# Antibody variants against Arabidopsis MKP1

The antibody in this series covers a mixed surface on MKP1, a protein tyrosine phosphatase from Arabidopsis thaliana. A strand and its flanking loops offer backbone groups for hydrogen bonding, and next to them a helical stretch presents acidic side chains among nonpolar ones. Nothing here is measured in a lab: the structures and the outcomes both come from computational prediction.

Target sequence: ECSKVADHIYVGGDAVAKDKSILKNNGITHILNCVGFICPEYFKSDFCYRSLWLQDSPSEDITSILYDVFDYFEDVREQSGRIFVHCCQGVSRSTSLVIAYLMWREGQSFDDAFQYVKSARGIADPNMGFACQLLQCQKRVHA

Starting antibody Fv: VH: EVQLVESGGGLVQPGRSLRLSCTASGFTFGDYAMDWVRQAPGKGLEWVAEILSKNYHYDTYYAESVKGRFTISRDDSKSIVYLQMNSLRTEDTALYYCTRERQLQYYFDYWGKGTTVTVSS VL: DIQMTQSPSSVSASVGDRVTITCRASNSIRHKLNWYQQKPGKAPKLLIYKASSLQSGVPSRFSGSGSGTDFTLTISSLQPEDFASYFCQQSYNRGWTFGGGTKVEME

In silico complex, binder last:
């Protein structure tokens, strides 16, 4: 399922990522593929792709790339685009990046941003390492 | 100031190998992706290879024309990016530029002066 | 790969002239278009990124416009140091293809 989690941000899994009609019907212009080592860039003529290689593991460091991701989400917003952020299932990796963005952009606590994303996408469930990392960086991203 | 200095170019016969180096200074090298871009005599620019920063697991990407023959690598402790060029062909003859790119944006904001590779019998 | 076509391939101009260079992409690349200047015997230098954003240190006489498939680099009043070749490059999808270049030369 393709979940709208912000005005310009949509989240889903690989099933949505490979369905051009769903992406087009949601007005997607940009795709952030969190699992570039597994999922290819299915529709390179239709969408602007960026790929990351994130493991769904508590030991994966997502905080080191957050400001690059925020900058890119802002670039898409400034150009009136819509970005689809995905991993395999749209549960942990993709939702963690969006939660972090809401913490930074909206000043939300981790808990509030998580609940906001979960209300839009009920299966959102960052792994324990990602959740811990986002809690630990909350003061830094709010500064 | 940002500086990129390439070295290792030269004249080689087809089928041989050459290793290019690019020494970086004036910025936090480990925060940036690094690329090689080449320019054949009298021709335009062609992107060759990319290596991402440590935070992106040093992932590498190659142009189809060089995939399987060239290998990009980096040594962050020395602020050096390398291009190992194997099975060289005459069409690889070019001025090779080392470039810096910002992650996820993919424009090349600083360029070295280049090092010339000539592949001929 | 996305193909980038520049026109004209060369232009003769005088100091003070307004010079316009165009770049066309084979597919929409939205605003992901960059411009570089290359003086004879020198490395390329980034002028403009994201279609219209001016790189630090680049004179304001340079401007970029366009989105989608058609893009323009404009030099509002040509200076002696602007005689050079200019290249566009797409940053929309990997391949990062460059245009063939436009040489701006003294009339």
């Amino acid at each position: 399922e393709c979940s709208k989690v912000a005005d310009h941000i949509y989240v889903g899994g690989d099933a949505v990522a490979k369905d051009k009609s769903i992406l087009k019907n949601n007005g997607i212009t940009h795709i952030l593929n969190c699992v570039g080592f597994i999922c290819p860039e299915y529709f390179k003529s239709d969408f602007c792709y960026r790929s990351l290689w994130l493991q769904d593991s508590p030991s994966e460091d997502i905080t080191s790339i957050l400001y690059d991701v925020f900058d890119y989400f802002e670039d898409v917003r400034e150009q009136s685009g819509r970005i689809f952020v995905h991993c395999c299932q749209g549960v942990s990796r993709s939702t963690s990046l969006v939660i972090a963005y809401l913490m930074w952009r909206e000043g939300q606590s981790f808990d509030d941003a998580f609940q906001y994303v979960k209300s839009a996408r009920g299966i959102a469930d960052p792994n324990m390492g990602f959740a811990c990392q986002l809690l630990q960086c909350q003061k830094r991203v709010h500064a | 100031e940002v500086q990129l200095v390439e070295s290792g170019g030269g004249l080689v016969q087809p089928g041989r190998s050459l290793r290019l180096s690019c020494t970086a200074s004036g910025f936090t090298f480990g925060d940036y992706a690094m690329d090689w871009v080449r320019q054949a005599p009298g021709k335009g620019l062609e992107w060759v290879a990319e290596i991402l920063s440590k935070n992106y697991h040093y992932d590498t990407y190659y142009a189809e024309s060089v995939k399987g023959r060239f290998t990009i690598s980096r040594d962050d402790s020395k602020s050096i990016v390398y291009l190992q060029m194997n099975s060289l062909r005459t069409e690889d003859t070019a001025l090779y530029y080392c470039t810096r790119e910002r992650q996820l944006q993919y424009y090349f904001d600083y360029w070295g002066k280049g090092t010339t590779v000539t592949v001929s019998s | 790969d996305i193909q980038m076509t520049q026109s004209p391939s060369s232009v003769s101009a005088s100091v003070g002239d307004r010079v316009t260079i165009t770049c066309r992409a084979s597919n929409s690349i939205r605003h992901k278009l960059n411009w570089y200047q290359q003086k004879p015997g020198k490395a390329p230098k980034l002028l403009i990124y994201k279609a219209s954003s001016l790189q630090s240190g680049v004179p304001s006489r340079f401007s970029g416009s366009g989105s989608g498939t058609d893009f323009t680099l404009t030099i509002s009043s040509l200076q002696p140091e602007d005689f050079a070749s200019y290249f566009c490059q797409q940053s929309y999808n990997r391949g990062w293809t460059f245009g063939g270049g436009t040489k701006v030369e003294m009339e």

Numbering runs sequentially along each chain. Antibody residues are marked heavy or light, and all others belong to the target. Each design is compared with the parent, meaning the best design so far.

At the start, CDR-L3 hydrogen-bonds to the target backbone at K44 and from F47 to Y49. CDR-H3 lies against R50 and the helix carrying D68 and Y72, while CDR-H2 reaches W53, E60 and I65. CDR-L1 covers H30 and Q79, and shares D75 with CDR-L2.

Design 1. Q: What does light N27A, in CDR-L1, do to the starting antibody? A: It ranks far lower. Light N27 only grazes target S45, yet with alanine the antibody can no longer be placed on the target with confidence. So faint a contact does not explain so large a drop, though the asparagine may help shape its own loop. The parent stays.

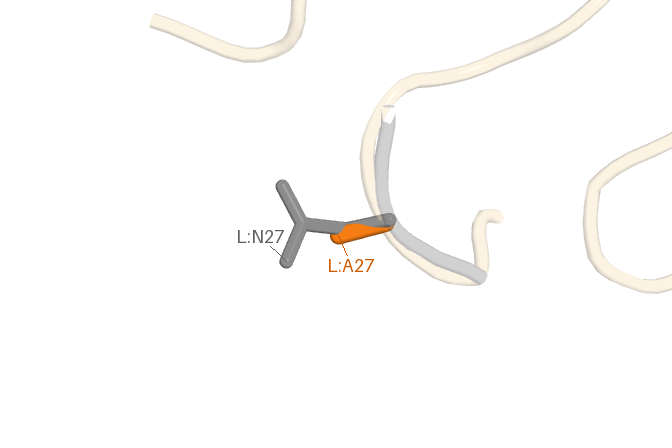
Light N27A, with the old binder laid onto the new pose; in close-ups the old side chain is gray, the new one orange and any target residues blue. Only one of the repeated predictions is pictured each time, with dashes for its possible hydrogen bonds; the discussion ignores those that don't recur across predictions.

Design 2. Q: How does heavy H57N, in CDR-H2, fare? A: The modelled interface deteriorates. Heavy H57 rests against W53 and hydrogen-bonds to its backbone and to E60, whereas asparagine keeps only the packing. The pose also shifts: heavy Y56 loses its contact with I65 and its bond to D68, and heavy D31 takes over from heavy N55 at S64, close to the like charge of D61. With so much moving, the cost cannot be assigned to one contact. Histidine is kept.

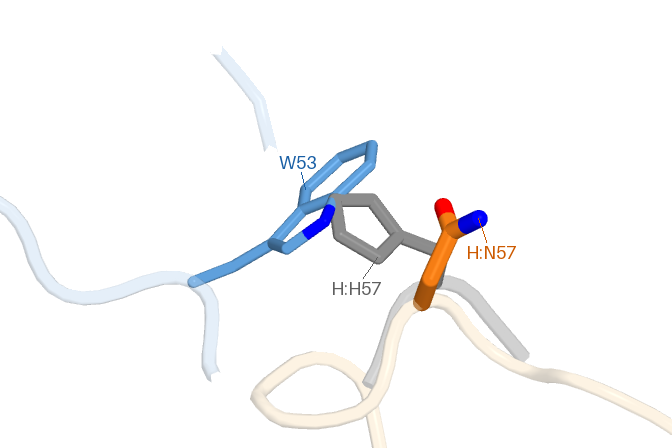
Heavy H57N beside target W53, with the old binder laid onto the new pose.

Design 3. Q: What happens with serine, light N27S? A: Predicted affinity falls sharply, and the parent stays. In place of a complex where light N27 brushes S45, there is no dependable pose. Since polar serine and nonpolar alanine behave alike, the loop may need something particular to asparagine, although the target contacts do not show what.

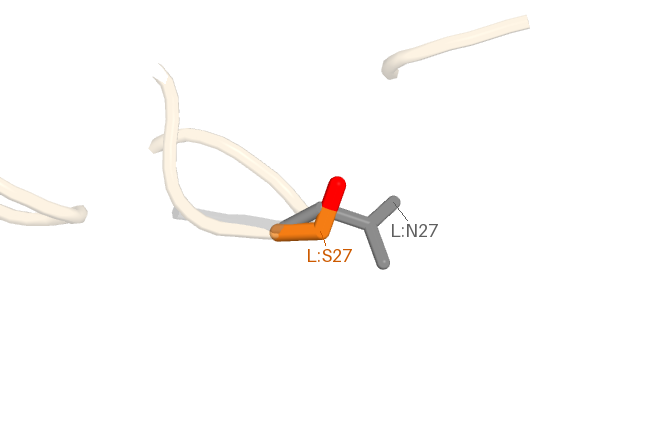
Light N27S, with the old binder superimposed on the new pose.

Design 4. Q: What is the effect of heavy Q103P, in CDR-H3? A: It is predicted to improve binding greatly. Glutamine and proline both make only glancing contact with D68, so the contacts offer no explanation. Proline restricts the backbone, and it plausibly steadies the loop where its neighbour, heavy L104, meets R50 and the helix. This design becomes the parent.

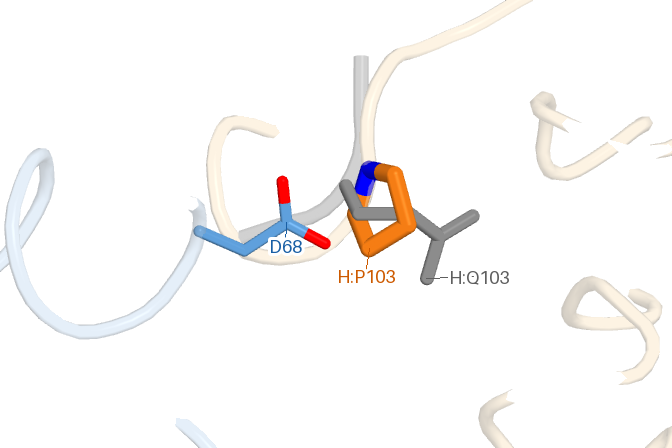
Heavy Q103P beside target D68.

Design 5. Q: Where does heavy P103L/light K32F, in CDR-H3 and CDR-L1, rank? A: Far lower than the parent. Leucine skims D68 just as proline does. Light K32 lies against C48 and forms a salt bridge with D75, but sits near the positive R50. Phenylalanine gives up both charge interactions and packs against H30, C48 and Y72. Light K50 also loses its salt bridge to D75, and heavy L104 leaves V69. Removing the proline may be to blame, as may the lost salt bridges, and this pair cannot separate them. Neither replacement is kept.

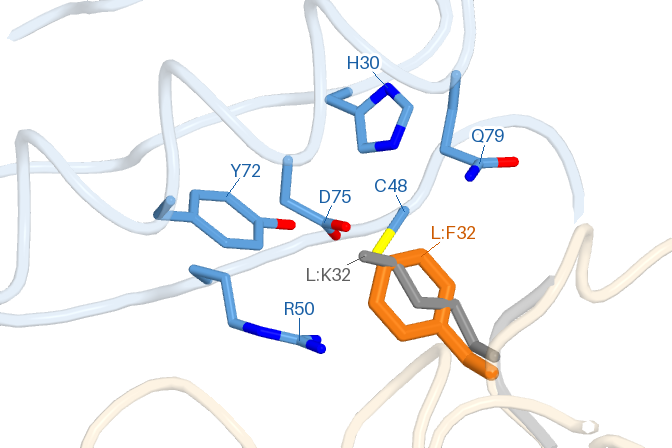
Light K32F among target H30, C48, R50, Y72, D75 and Q79.

Design 6. Q: What comes of light R30Y/K50Y, which puts tyrosines in CDR-L1 and CDR-L2? A: Predicted affinity probably falls. Light Y30 still lies against T29 and H30 but lacks the arginine's hydrogen bond to the Q79 backbone. Light Y50 only brushes R50 and D75, where lysine packs and forms a salt bridge with D75. Heavy L104 gains a contact with L52, which may be too little to offset the lost polar interactions. The parent is retained.

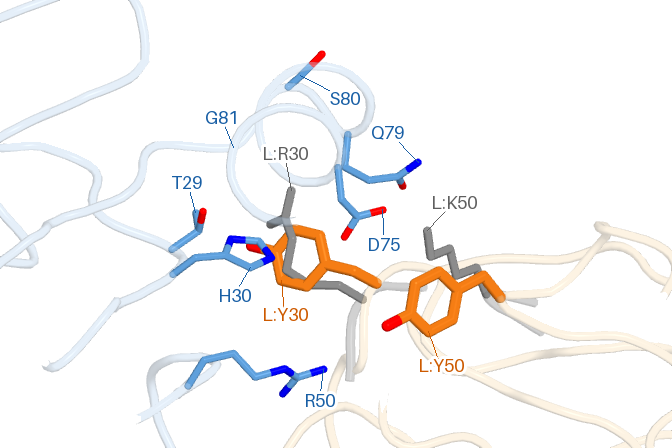
Light R30Y/K50Y with target residues including T29, H30, R50, D75 and Q79.

Design 7. Q: How does heavy Y56T/light K32Y, in CDR-H2 and CDR-L1, compare? A: It ranks about level with the parent. Heavy T56 still touches L52 but lacks the tyrosine's contact with I65 and bond to D68. Light Y32 exchanges the lysine's salt bridge for hydrogen bonds to H30, D75 and Q79, and packs against these and C48. Elsewhere, heavy H57 gains packing, while light R30 loses T29 and its bond to the Q79 backbone. Gains and losses may cancel, but neither replacement is tested alone, and neither is carried forward.

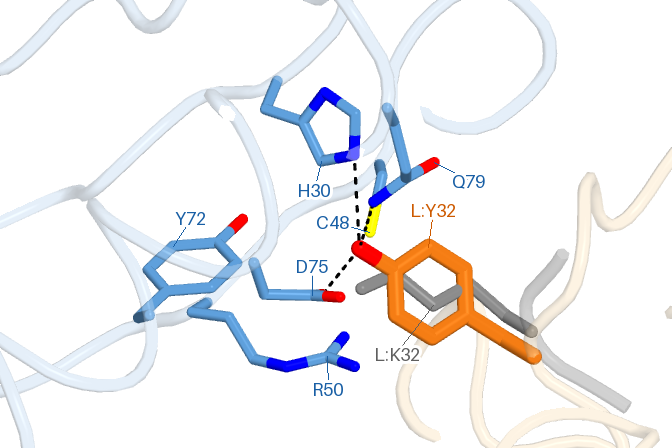
Light K32Y among target H30, C48, R50, Y72, D75 and Q79.

Design 8. Q: What does light K32W/G95E, in CDR-L1 and CDR-L3, do? A: The modelled interface improves. Tryptophan forgoes the salt bridge to D75 but removes a positive charge near R50, hydrogen-bonds to H30 and spreads its ring across H30, C48 and Y72. Light R94 gains a backbone hydrogen bond to K44, and heavy P103 settles against D68. Light position 95 has no lasting target contact as glycine or glutamate. The contacts suggest a role for tryptophan, but the result belongs to the pair, and both enter the parent.

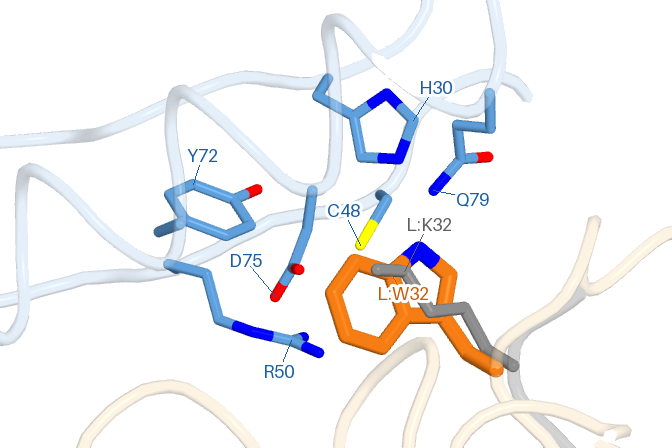
Light K32W among target H30, C48, R50, Y72, D75 and Q79.

Design 9. Q: What follows from heavy H57I? A: The replacement is predicted to impair binding. Isoleucine stays against W53, but its nonpolar side chain cannot make the histidine's bonds to E60 and the W53 backbone. Heavy N55 also loses a bond to S64, although heavy Y56 and light Y92 gain contacts. A purely hydrophobic residue may be a poor match for this partly polar spot. Histidine stays.

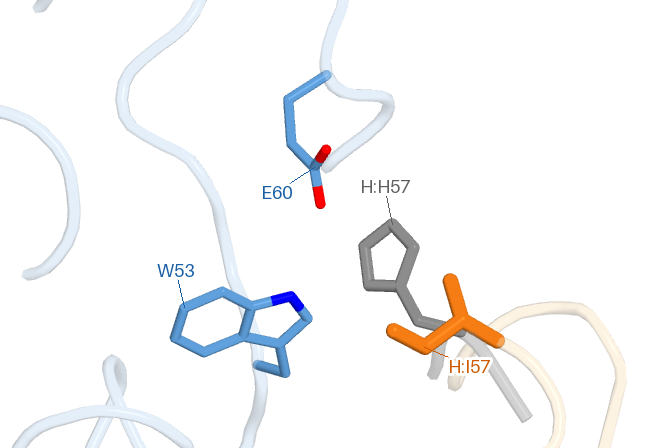
Heavy H57I beside target W53 and E60.

Design 10. Q: How does heavy L52Q, in CDR-H2, fare? A: Predicted affinity is essentially unchanged. Neither leucine nor glutamine holds a consistent contact with the target, which fits a neutral result. Nearby, heavy Y56 gains packing against D68 as heavy P103 loses it, and heavy N55 drops its bond to S64. The parent stands.

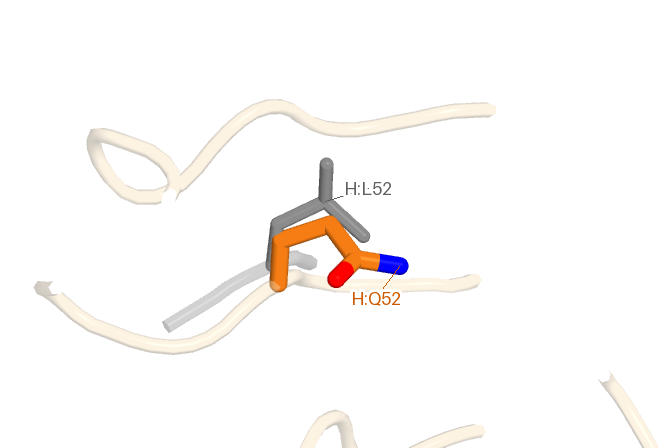
Close-up of heavy L52Q.

Design 11. Q: And lysine at the same position, heavy L52K? A: Predicted affinity rises. Leucine makes no lasting contact, and lysine only just reaches S51, too little to explain the gain. As neutral glutamine changes little, the positive charge or longer reach may matter, but no salt bridge with the target appears. This design becomes the parent.

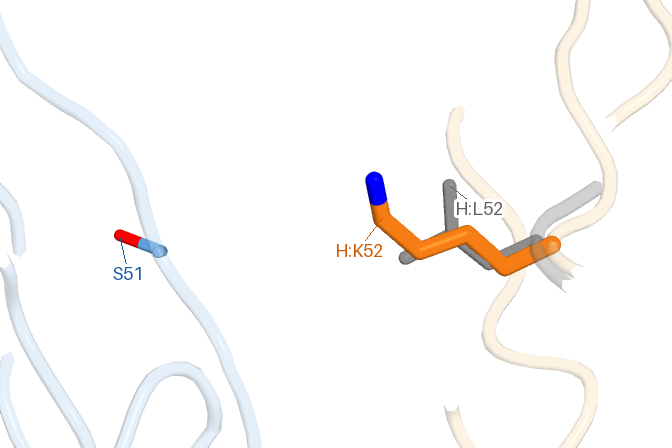
Heavy L52K beside target S51.

Design 12. Q: What is the effect of heavy H57T? A: The modelled interface holds about steady. Threonine keeps the packing against W53 and loses both of the histidine's hydrogen bonds, as asparagine and isoleucine do, so those bonds are not indispensable. Here heavy D59 leaves F37 to pack against and hydrogen-bond with W53, which may compensate. The parent also differs from those of the earlier comparisons. Threonine is not adopted.

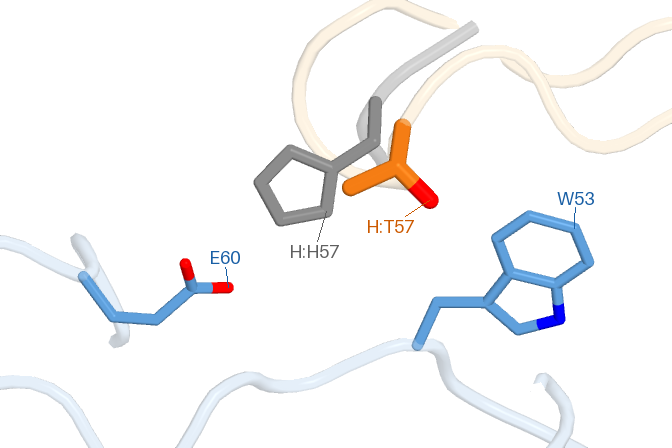
Heavy H57T beside target W53 and E60.

Design 13. Q: Where does light R30S, in CDR-L1, rank? A: About the same as the parent. The arginine lies along T29, H30 and Q79 and bonds to both the backbone and side chain of Q79. Serine merely grazes H30, and light H31 loses its own bond to Q79. These contacts look substantial but appear to contribute little. The parent keeps its arginine.

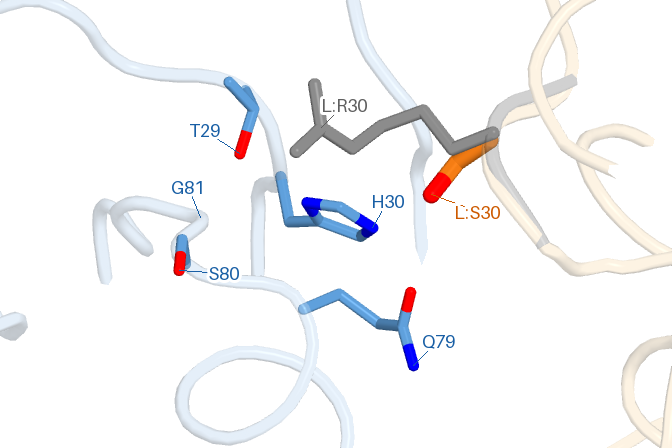
Light R30S with target T29, H30, Q79, S80 and G81.

Design 14. Q: What happens with light W32T? A: It ranks lower. Tryptophan bonds to H30 and covers H30, C48, Y72 and D75, while threonine makes only a faint contact with R50. Heavy Q105 also loses its bond to D75. New contacts, including heavy K52 with the S51 backbone and heavy L104 with Y72, apparently do not make up the difference. This single replacement supports the inference that the large ring contributes in its own right. Tryptophan stays.

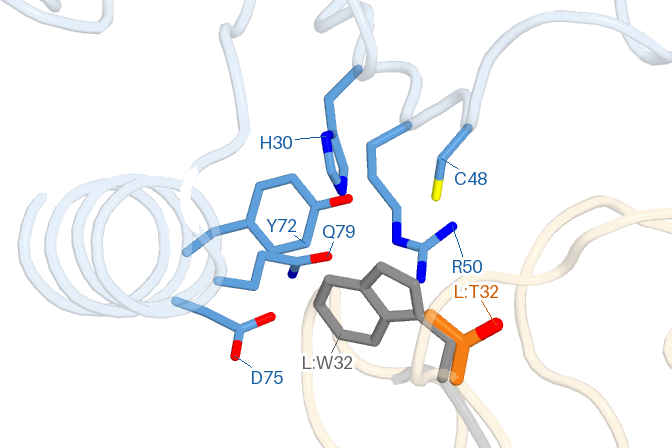
Light W32T among target H30, C48, R50, Y72, D75 and Q79.

The best overall is design 11, which carries heavy L52K/Q103P and light K32W/G95E. It ranks far higher than the start, and its interface is predicted with confidence.

Final sequence: VH: EVQLVESGGGLVQPGRSLRLSCTASGFTFGDYAMDWVRQAPGKGLEWVAEIKSKNYHYDTYYAESVKGRFTISRDDSKSIVYLQMNSLRTEDTALYYCTRERPLQYYFDYWGKGTTVTVSS VL: DIQMTQSPSSVSASVGDRVTITCRASNSIRHWLNWYQQKPGKAPKLLIYKASSLQSGVPSRFSGSGSGTDFTLTISSLQPEDFASYFCQQSYNREWTFGGGTKVEME

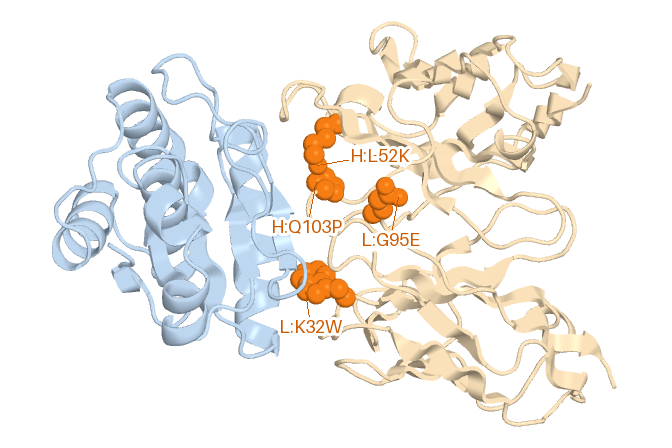
The whole final complex, with the target pale blue, the binder pale orange and the side chains that differ from the start as orange spheres.

So what does MKP1 want from a binder? The predictions favor an interface built around the target strand and its adjoining loop. Light Y92 and light N93 bond to the target backbone there, while the backbones of light S91, light Y92 and heavy L104 hold R50. Along the helical stretch, nonpolar heavy L104 covers D68 and V69, and the acids meet polar or positive partners: heavy Y56 at D68, and heavy Q105 and light K50 at D75.

Among the positions varied, the predictions favor a rigid proline at heavy 103, lysine at heavy 52, and tryptophan at light 32, where a broad ring with a hydrogen-bond donor spans H30, C48 and Y72. Light E95 accompanies the tryptophan, but its own contribution is unknown. Heavy 57 suits histidine against W53 and E60 and tolerates threonine, and light 30 accepts arginine or serine.

The predictions argue against alanine or serine in place of light N27, asparagine or isoleucine at heavy 57, and shrinking light W32 to threonine. With less certainty, because the evidence comes from paired replacements, they also disfavor leucine at heavy 103 and giving up the salt bridge between light K50 and target D75.